Target, a DinB family protein from Bacillaceae: MQIFDYHLWANKLVLKHLKELPGEVRFQEVQSVFPTIYDTIFHMYQVDYVWLRVLKGDSFDSIIQSVTRLQDEKLERSLEKLEQNYLQLSAEYRDFIDGHENLNAITTIHHPSYGTLKASYFELLQHVVNHGTYHRGNITAILRQQGYKGTQTDYVFYLYQIQK

Starting design, a 91-residue minibinder: GRRRNYTADELEEMLLEIAEEAGSVEELARLLEEFAREVGQEGTAEAVARRFRGRTDNSVKIRILRYRSGYVLLFDEDLFVALQRVIRRLQ

Folding the sequences together gives this model.
Amino acid sequence: MQIFDYHLWANKLVLKHLKELPGEVRFQEVQSVFPTIYDTIFHMYQVDYVWLRVLKGDSFDSIIQSVTRLQDEKLERSLEKLEQNYLQLSAEYRDFIDGHENLNAITTIHHPSYGTLKASYFELLQHVVNHGTYHRGNITAILRQQGYKGTQTDYVFYLYQIQK
Amino acid sequence: GRRRNYTADELEEMLLEIAEEAGSVEELARLLEEFAREVGQEGTAEAVARRFRGRTDNSVKIRILRYRSGYVLLFDEDLFVALQRVIRRLQ
């Protein structure tokens, strides 16, 4: 699934870029839904983590316990640990995708407020990609407010990289 | 009509007042459901009432708010952030 490989590449590029910037940049507070870049990337990681558990059929109770643990881990304020955890999650996504012969197969998810959704694995994985792209846009906006360029993660740059 | 366009600070303040006011699991679940209807995220009060029991000391309040935050993580980022902030203030 090429669009998901893009998602993983783009996230990795953002994390690499942030490690090259001064350490205070990721913790500078701004007026946004997530007040810092660190909070934004942690949210991206946590949502990607939860979506994989949903796709694997994990119970809602198990997912809530994981959210609680991840929110405690967020307090460590370590971009390096977050990067390591995100790389591990990326490998788990690749294993999951490679383990499915047919991503067009339909799965069912349930939410107490939004009800039941029947969607293919492909559509839900595409949602994960779209959500990541949305928040990388937020990170770019925060970086520009601090006087830095955003990371070059437009899909066309990925296409240039993978062509031979 | 009701105000539905709350700031993150307003959501946090409303949730903190609910957490401090409730004296039982049933009252907290009811107040959280009223709050959720006002902000457009509802449907958890019965699940909270079935799953949690007893009086609402801070450790029970934190568990209920964590349970609620799991419901909204994928669907309402502002509410999730507000819930996490209230949880930290109660700890």
């Amino acid at each position: 699934m090429q669009i998901f490989d893009y998602h993983l590449w783009a996230n990795k590029l953002v994390l690499k870029h942030l490690k090259e910037l001064p350490g205070e940049v990721r913790f500078q507070e701004v007026q946004s839904v997530f007040p810092t870049i660190y909070d934004t990337i942690f949210h991206m990681y946590q949502v990607d983590y939860v979506w994989l558990r949903v796709l694997k059929g994990d119970s809602f109770d198990s997912i809530i316990q994981s959210v609680t643990r991840l929110q405690d881990e967020k307090l460590e304020r370590s971009l390096e640990k977050l990067e390591q955890n995100y790389l591990q999650l990326s490998a788990e996504y690749r294993d999951f995708i490679d383990g499915h012969e047919n991503l067009n197969a339909i799965t069912t998810i349930h939410h107490p407020s939004y009800g039941t959704l029947k969607a293919s694995y492909f559509e839900l994985l595409q949602h994960v990609v779209n959500h990541g792209t949305y928040h990388r846009g937020n990170i770019t906006a925060i970086l520009r407010q601090q006087g830095y360029k955003g990371t070059q993660t437009d899909y066309v740059f990925y296409l240039y990289q993978i062509q031979k | 009509g009701r105000r539905r366009n709350y700031t993150a600070d307003e959501l946090e303040e409303m949730l903190l007042e609910i957490a401090e006011e409730a004296g039982s699991v049933e009252e907290l679940a009811r107040l959280l459901e009223e709050f959720a209807r006002e902000v457009g995220q509802e449907g958890t009060a019965e699940a909270v009432a079935r799953r949690f029991r007893g009086r609402t000391d801070n450790s029970v309040k934190i568990r209920i708010l964590r349970y609620r935050s799991g419901y909204v993580l994928l669907f309402d980022e502002d509410l999730f952030v507000a819930l996490q902030r209230v949880i930290r203030r109660l700890q």

The site on the target combined a hydrophobic helical surface (Val47, Val50, Trp51, Phe60, Ile64), a histidine cluster (His43, His131, His135), and loops bearing Phe34 and His111 to Tyr114. The binder met it mainly through helices 4 and 5 and their connecting loop. All structures and binding outcomes here were computed rather than measured.

## Mutant 1

Y67W+L74A+L83F changed Tyr67 in helix 4, which lay against target Phe60 and Ile64; loop residue Leu74, which covered target Val47, Val50 and Trp51; and Leu83 in helix 5, which had no regular partner. The mutant scored far below the start. Its placement was uncertain, so the contacts offered no explanation.

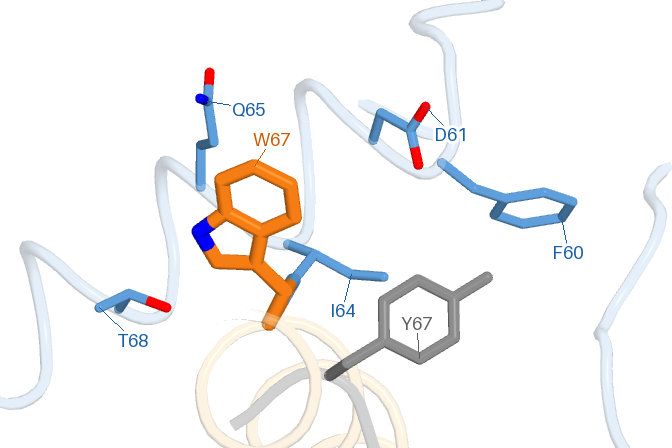
Y67W near target Phe60 and Ile64, with the old side chain gray, the new one orange and target residues blue. Each close-up shows one of several predicted models, with close polar atoms joined by dashes; the text counts only contacts that most of the models share.

## Mutant 2

F75H+D78E+R85E replaced loop residue Phe75, which met target His111 and Tyr114, and helix 5 residues Asp78, beside target Val33, and Arg85, grazing target Pro35. The calculation strongly disfavored it and found no reliable pose. Histidine may have been too polar to replace phenylalanine against those rings.

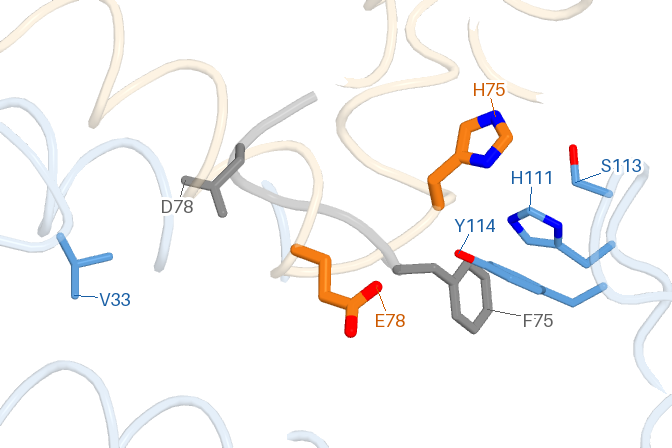
F75H+D78E with target Val33, His111 and Tyr114.

## Mutant 3

E77I+F80V+R88D altered helix 5. Glu77 had hydrogen-bonded to the target's histidine cluster, Phe80 touched target Val67 and Gln71, and Arg88 formed a salt bridge with target Asp72. The mutant was predicted to bind worse, with no settled orientation. Isoleucine cannot make those hydrogen bonds, and aspartate could repel target Asp72; either may have contributed.

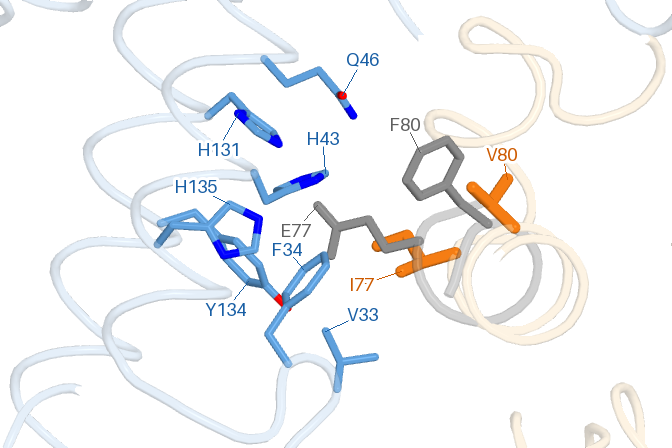
E77I+F80V overlaid on the earlier pose, with target His43, His131 and His135.

## Mutant 4

R66S+L74F+F75R shortened Arg66, which reached target Thr68 from helix 4, and replaced the loop pair facing target Trp51 and Tyr114. It came out far behind in the prediction. No dependable complex emerged, perhaps because binder Arg75 put a charge where a nonpolar ring had fitted.

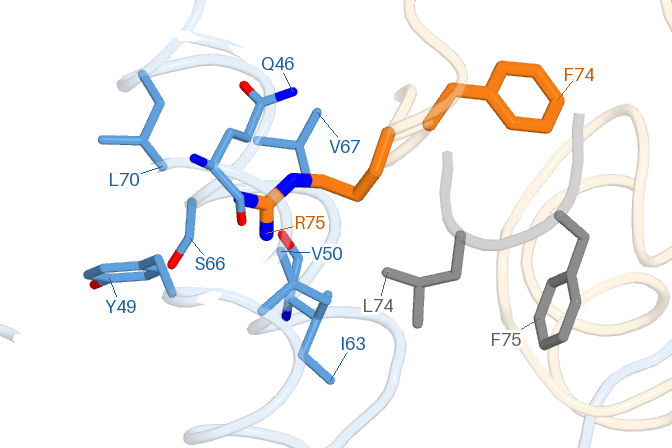
L74F+F75R overlaid on the earlier pose, with target Tyr49, Val50 and Val67.

## Mutant 5

R51K+L74V+Q84N made conservative swaps at Arg51 in helix 3, paired with target Asp61; Leu74, on the target's valines; and Gln84 in helix 5, against target Gln71. Predicted binding was much worse. The pose was unresolved, though all three side chains were shorter and might have lost reach.

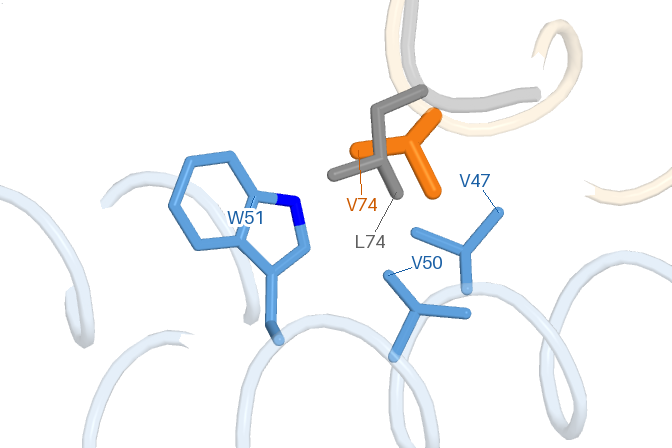
L74V with target Val47, Val50 and Trp51.

## Mutant 6

Q41I+L73R+L74W replaced Gln41 in helix 3, hydrogen-bonded to target Tyr114, and both leucines lying on target Val47 and Val50. The mutant scored far below the running best and could not be placed confidently. Burying arginine against valines was one plausible cost, and the lost hydrogen bond another.

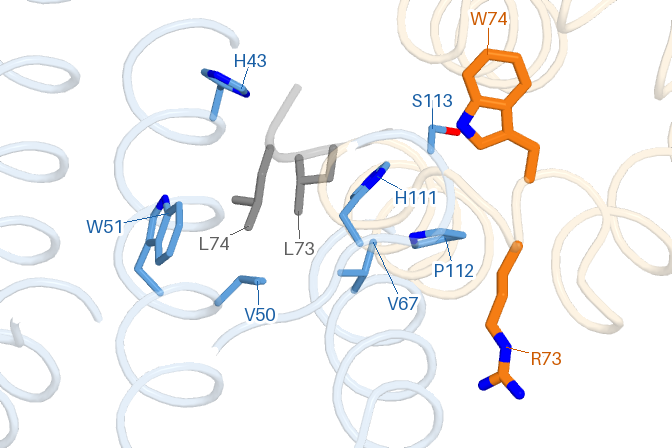
L73R+L74W overlaid on the earlier pose, with target His43, Val50 and Trp51.

## Mutant 7

S69F+Y71I+F75I changed Ser69, which lacked a stable partner; Tyr71 in helix 4, against target Phe60 and Pro112; and Phe75, against target His111 and Tyr114. It was heavily disfavored by the calculation. The binding mode was unclear, but branched isoleucines may have substituted poorly for broad aromatic rings.

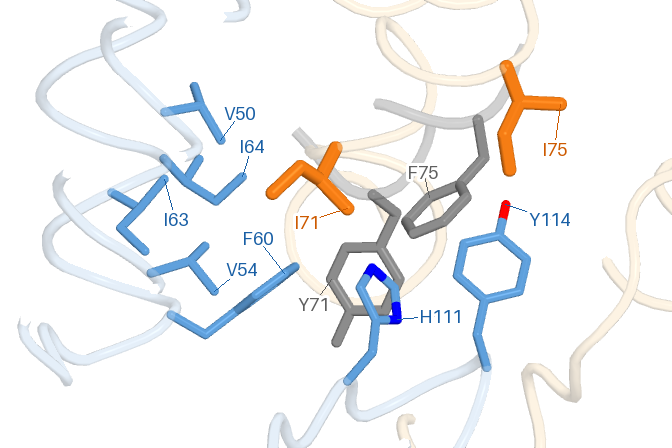
Y71I+F75I with target Phe60, His111 and Tyr114.

## Mutant 8

E42D+R51D+L74Y altered Glu42 in helix 3, which brushed target Pro112 and Ser113; Arg51, paired with target Asp61; and Leu74, beside target Trp51. The prediction put it far behind, without a trustworthy pose. Charge reversal at binder position 51 may have turned attraction into repulsion.

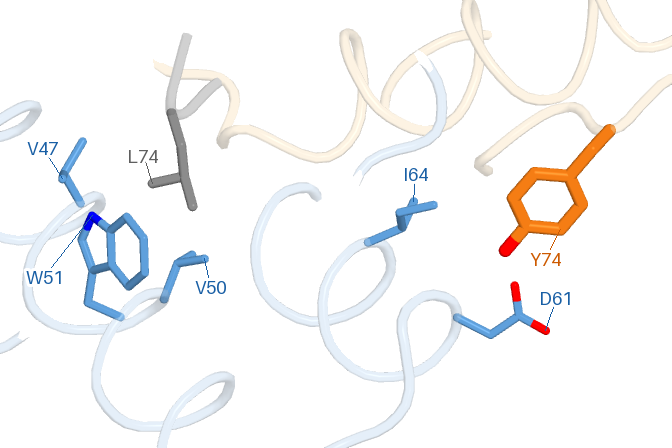
L74Y overlaid on the earlier pose, with target Val47, Val50 and Trp51.

## Mutant 9

L74A+F80Y+L83F trimmed Leu74 on the target's hydrophobic surface, added a hydroxyl to Phe80 beside target Val67 and Gln71, and enlarged the noncontacting Leu83. The mutant was predicted to bind better and became the running best, carrying all three edits forward.

Binder Tyr80 now lay against target Phe34 and His43 and hydrogen-bonded to target Gln46. Ala74 retained only target Trp51, and Phe83 found no regular partner. Mutant 1 had shared L74A+L83F, so the difference lay in gaining Tyr80, keeping Tyr67, or both. Tyrosine at position 80 plausibly suited a patch offering both rings and an amide.

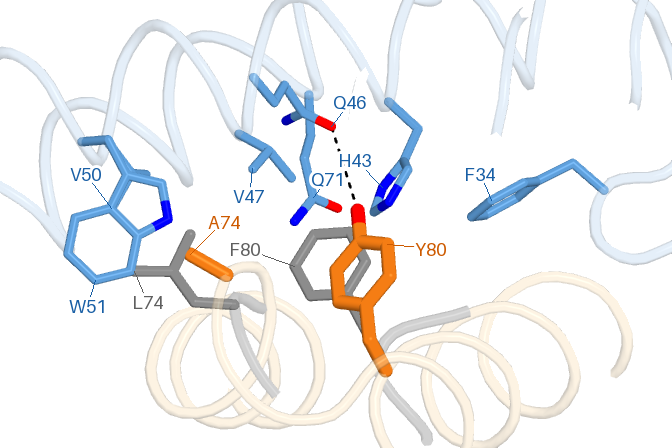
L74A+F80Y with target Phe34, His43, Gln46 and Trp51.

## Mutant 10

E33R+Y67E+A82G replaced Tyr67, resting on target Ile64, along with Glu33 in helix 2 and Ala82 in helix 5, neither in lasting contact. It scored far below the running best. Binder Glu67 still touched target Ile64, but binder Ser69 lost a hydrogen bond to target Gln71. A carboxylate probably suited that nonpolar contact poorly, and glycine may have loosened helix 5.

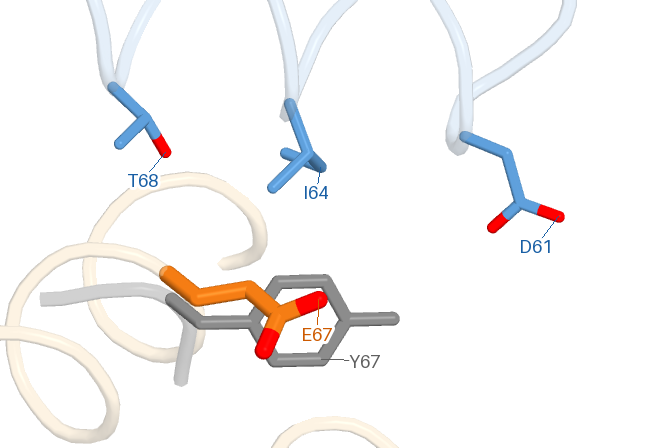
Y67E with target Asp61, Ile64 and Thr68.

## Mutant 11

R51H+F75Y+E77D changed Arg51, paired with target Asp61; Phe75, nestled among target Trp51, His111 and Tyr114; and Glu77, hydrogen-bonded to target His43 and His135. The calculation strongly disfavored the mutant and left its position uncertain. Aspartate may have fallen short of the histidines, or the added hydroxyl may have been awkward to bury.

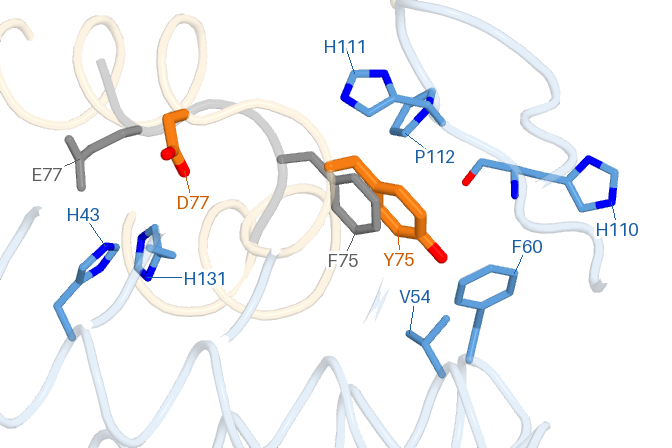
F75Y+E77D with target His43, Phe60, His111 and His131.

## Mutant 12

E42Y+R66N+F75L replaced Glu42, against target Pro112 and Ser113; Arg66, now salt-bridged to target Asp72; and Phe75, in the target's aromatic pocket. It was predicted to bind much worse. With no convincing pose, the lost charge and ring were only candidate explanations.

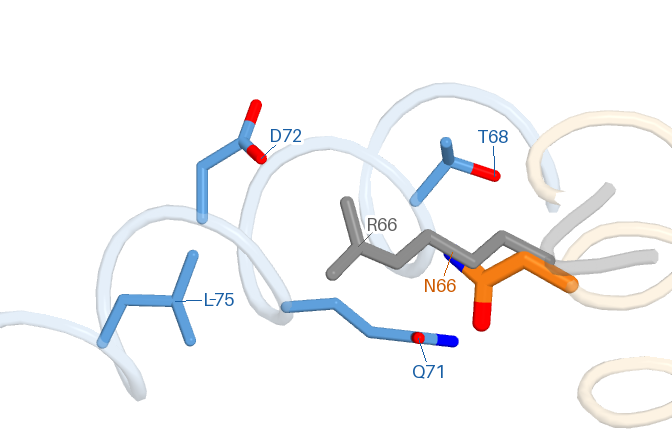
R66N overlaid on the earlier pose, with target Thr68, Gln71 and Asp72.

## Mutant 13

L31M+A45Y+R68F changed Leu31 in helix 2 and Ala45 in helix 3, neither with a consistent target partner, and Arg68 in helix 4, which grazed target Ser113. The mutant came out far ahead in the prediction, and all three edits joined the running best.

None of the new side chains steadily touched the target. However, binder Gly43 and Thr44 gained backbone hydrogen bonds to target Ser113, and the threonine added another through its side chain. The edits may have repacked the binder and repositioned helix 3, though none was tested alone.

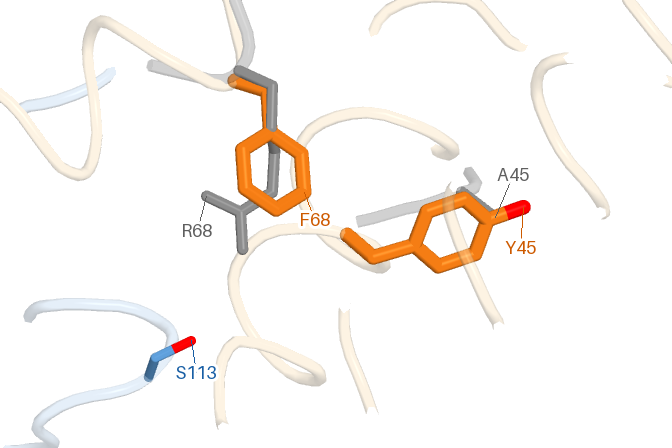
A45Y+R68F with target Ser113.

## Mutant 14

R51K+A74F+F75M altered Arg51, now only brushing target Asp61 and Gln65; Ala74, skimming the target's hydrophobic surface; and Phe75, against target Trp51, Phe60, His111 and Tyr114. It scored far below the running best. Binder Phe74 reached target Val50 and Trp51, while Met75 kept only target His111 and Tyr114. Extra bulk at position 74 apparently could not replace the ring at 75.

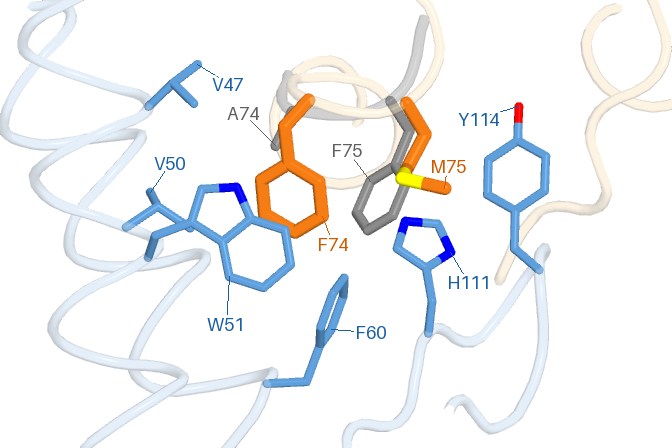
A74F+F75M with target Val50, Trp51, Phe60 and Tyr114.

## Mutant 15

E42Q+R66Y+Y71N replaced Glu42, just reaching target Ser113; Arg66, engaging target Thr68 and Asp72; and Tyr71, spanning target Phe60, Ile64 and Pro112. Predicted binding was far worse, and the pose was doubtful. Losing the salt bridge or the broad ring contact could have been responsible.

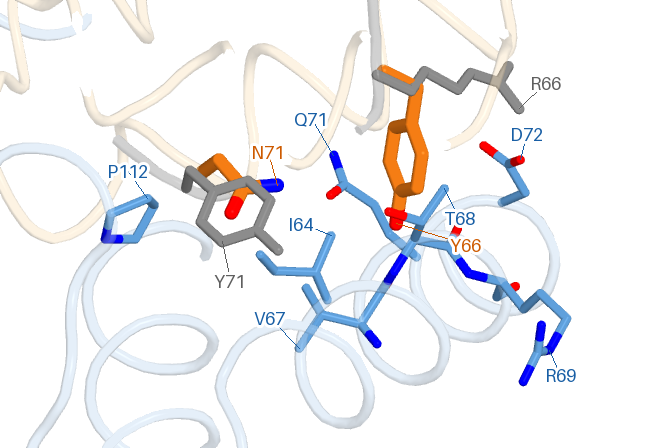
R66Y+Y71N overlaid on the earlier pose, with target Ile64, Asp72 and Pro112.

## The resulting design

The best design overall was mutant 13, carrying L31M+A45Y+R68F+L74A+F80Y+L83F. It had a confidently modelled interface and was predicted to bind far better than the start.

Its sequence: GRRRNYTADELEEMLLEIAEEAGSVEELARMLEEFAREVGQEGTYEAVARRFRGRTDNSVKIRILRYFSGYVLAFDEDLYVAFQRVIRRLQ

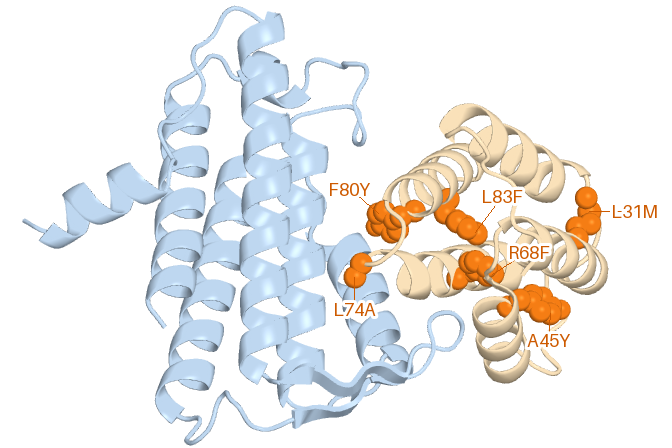
The final complex, with the target pale blue, the binder pale orange and side chains differing from the start as orange spheres.

The predictions favored an aromatic binder face: Tyr67 on target Ile64, Tyr71 on target Phe60 and Pro112, Phe75 among target Trp51, His111 and Tyr114, and Tyr80 on target Phe34 with a hydrogen bond to target Gln46. Binder Leu73 covered target Val47, while alanine sufficed at position 74 in this combination.

The favored polar anchors were binder Glu77 at the target's histidine cluster, Arg66 opposite target Asp72, and Gln41, Gly43 and Thr44 hydrogen-bonding to target Ser113.

The calculation disfavored every mutant that replaced binder Tyr67, Tyr71, Phe75, Glu77 or Arg66, or put a charge at position 73. Because edits always came in groups, these are patterns to avoid rather than isolated effects.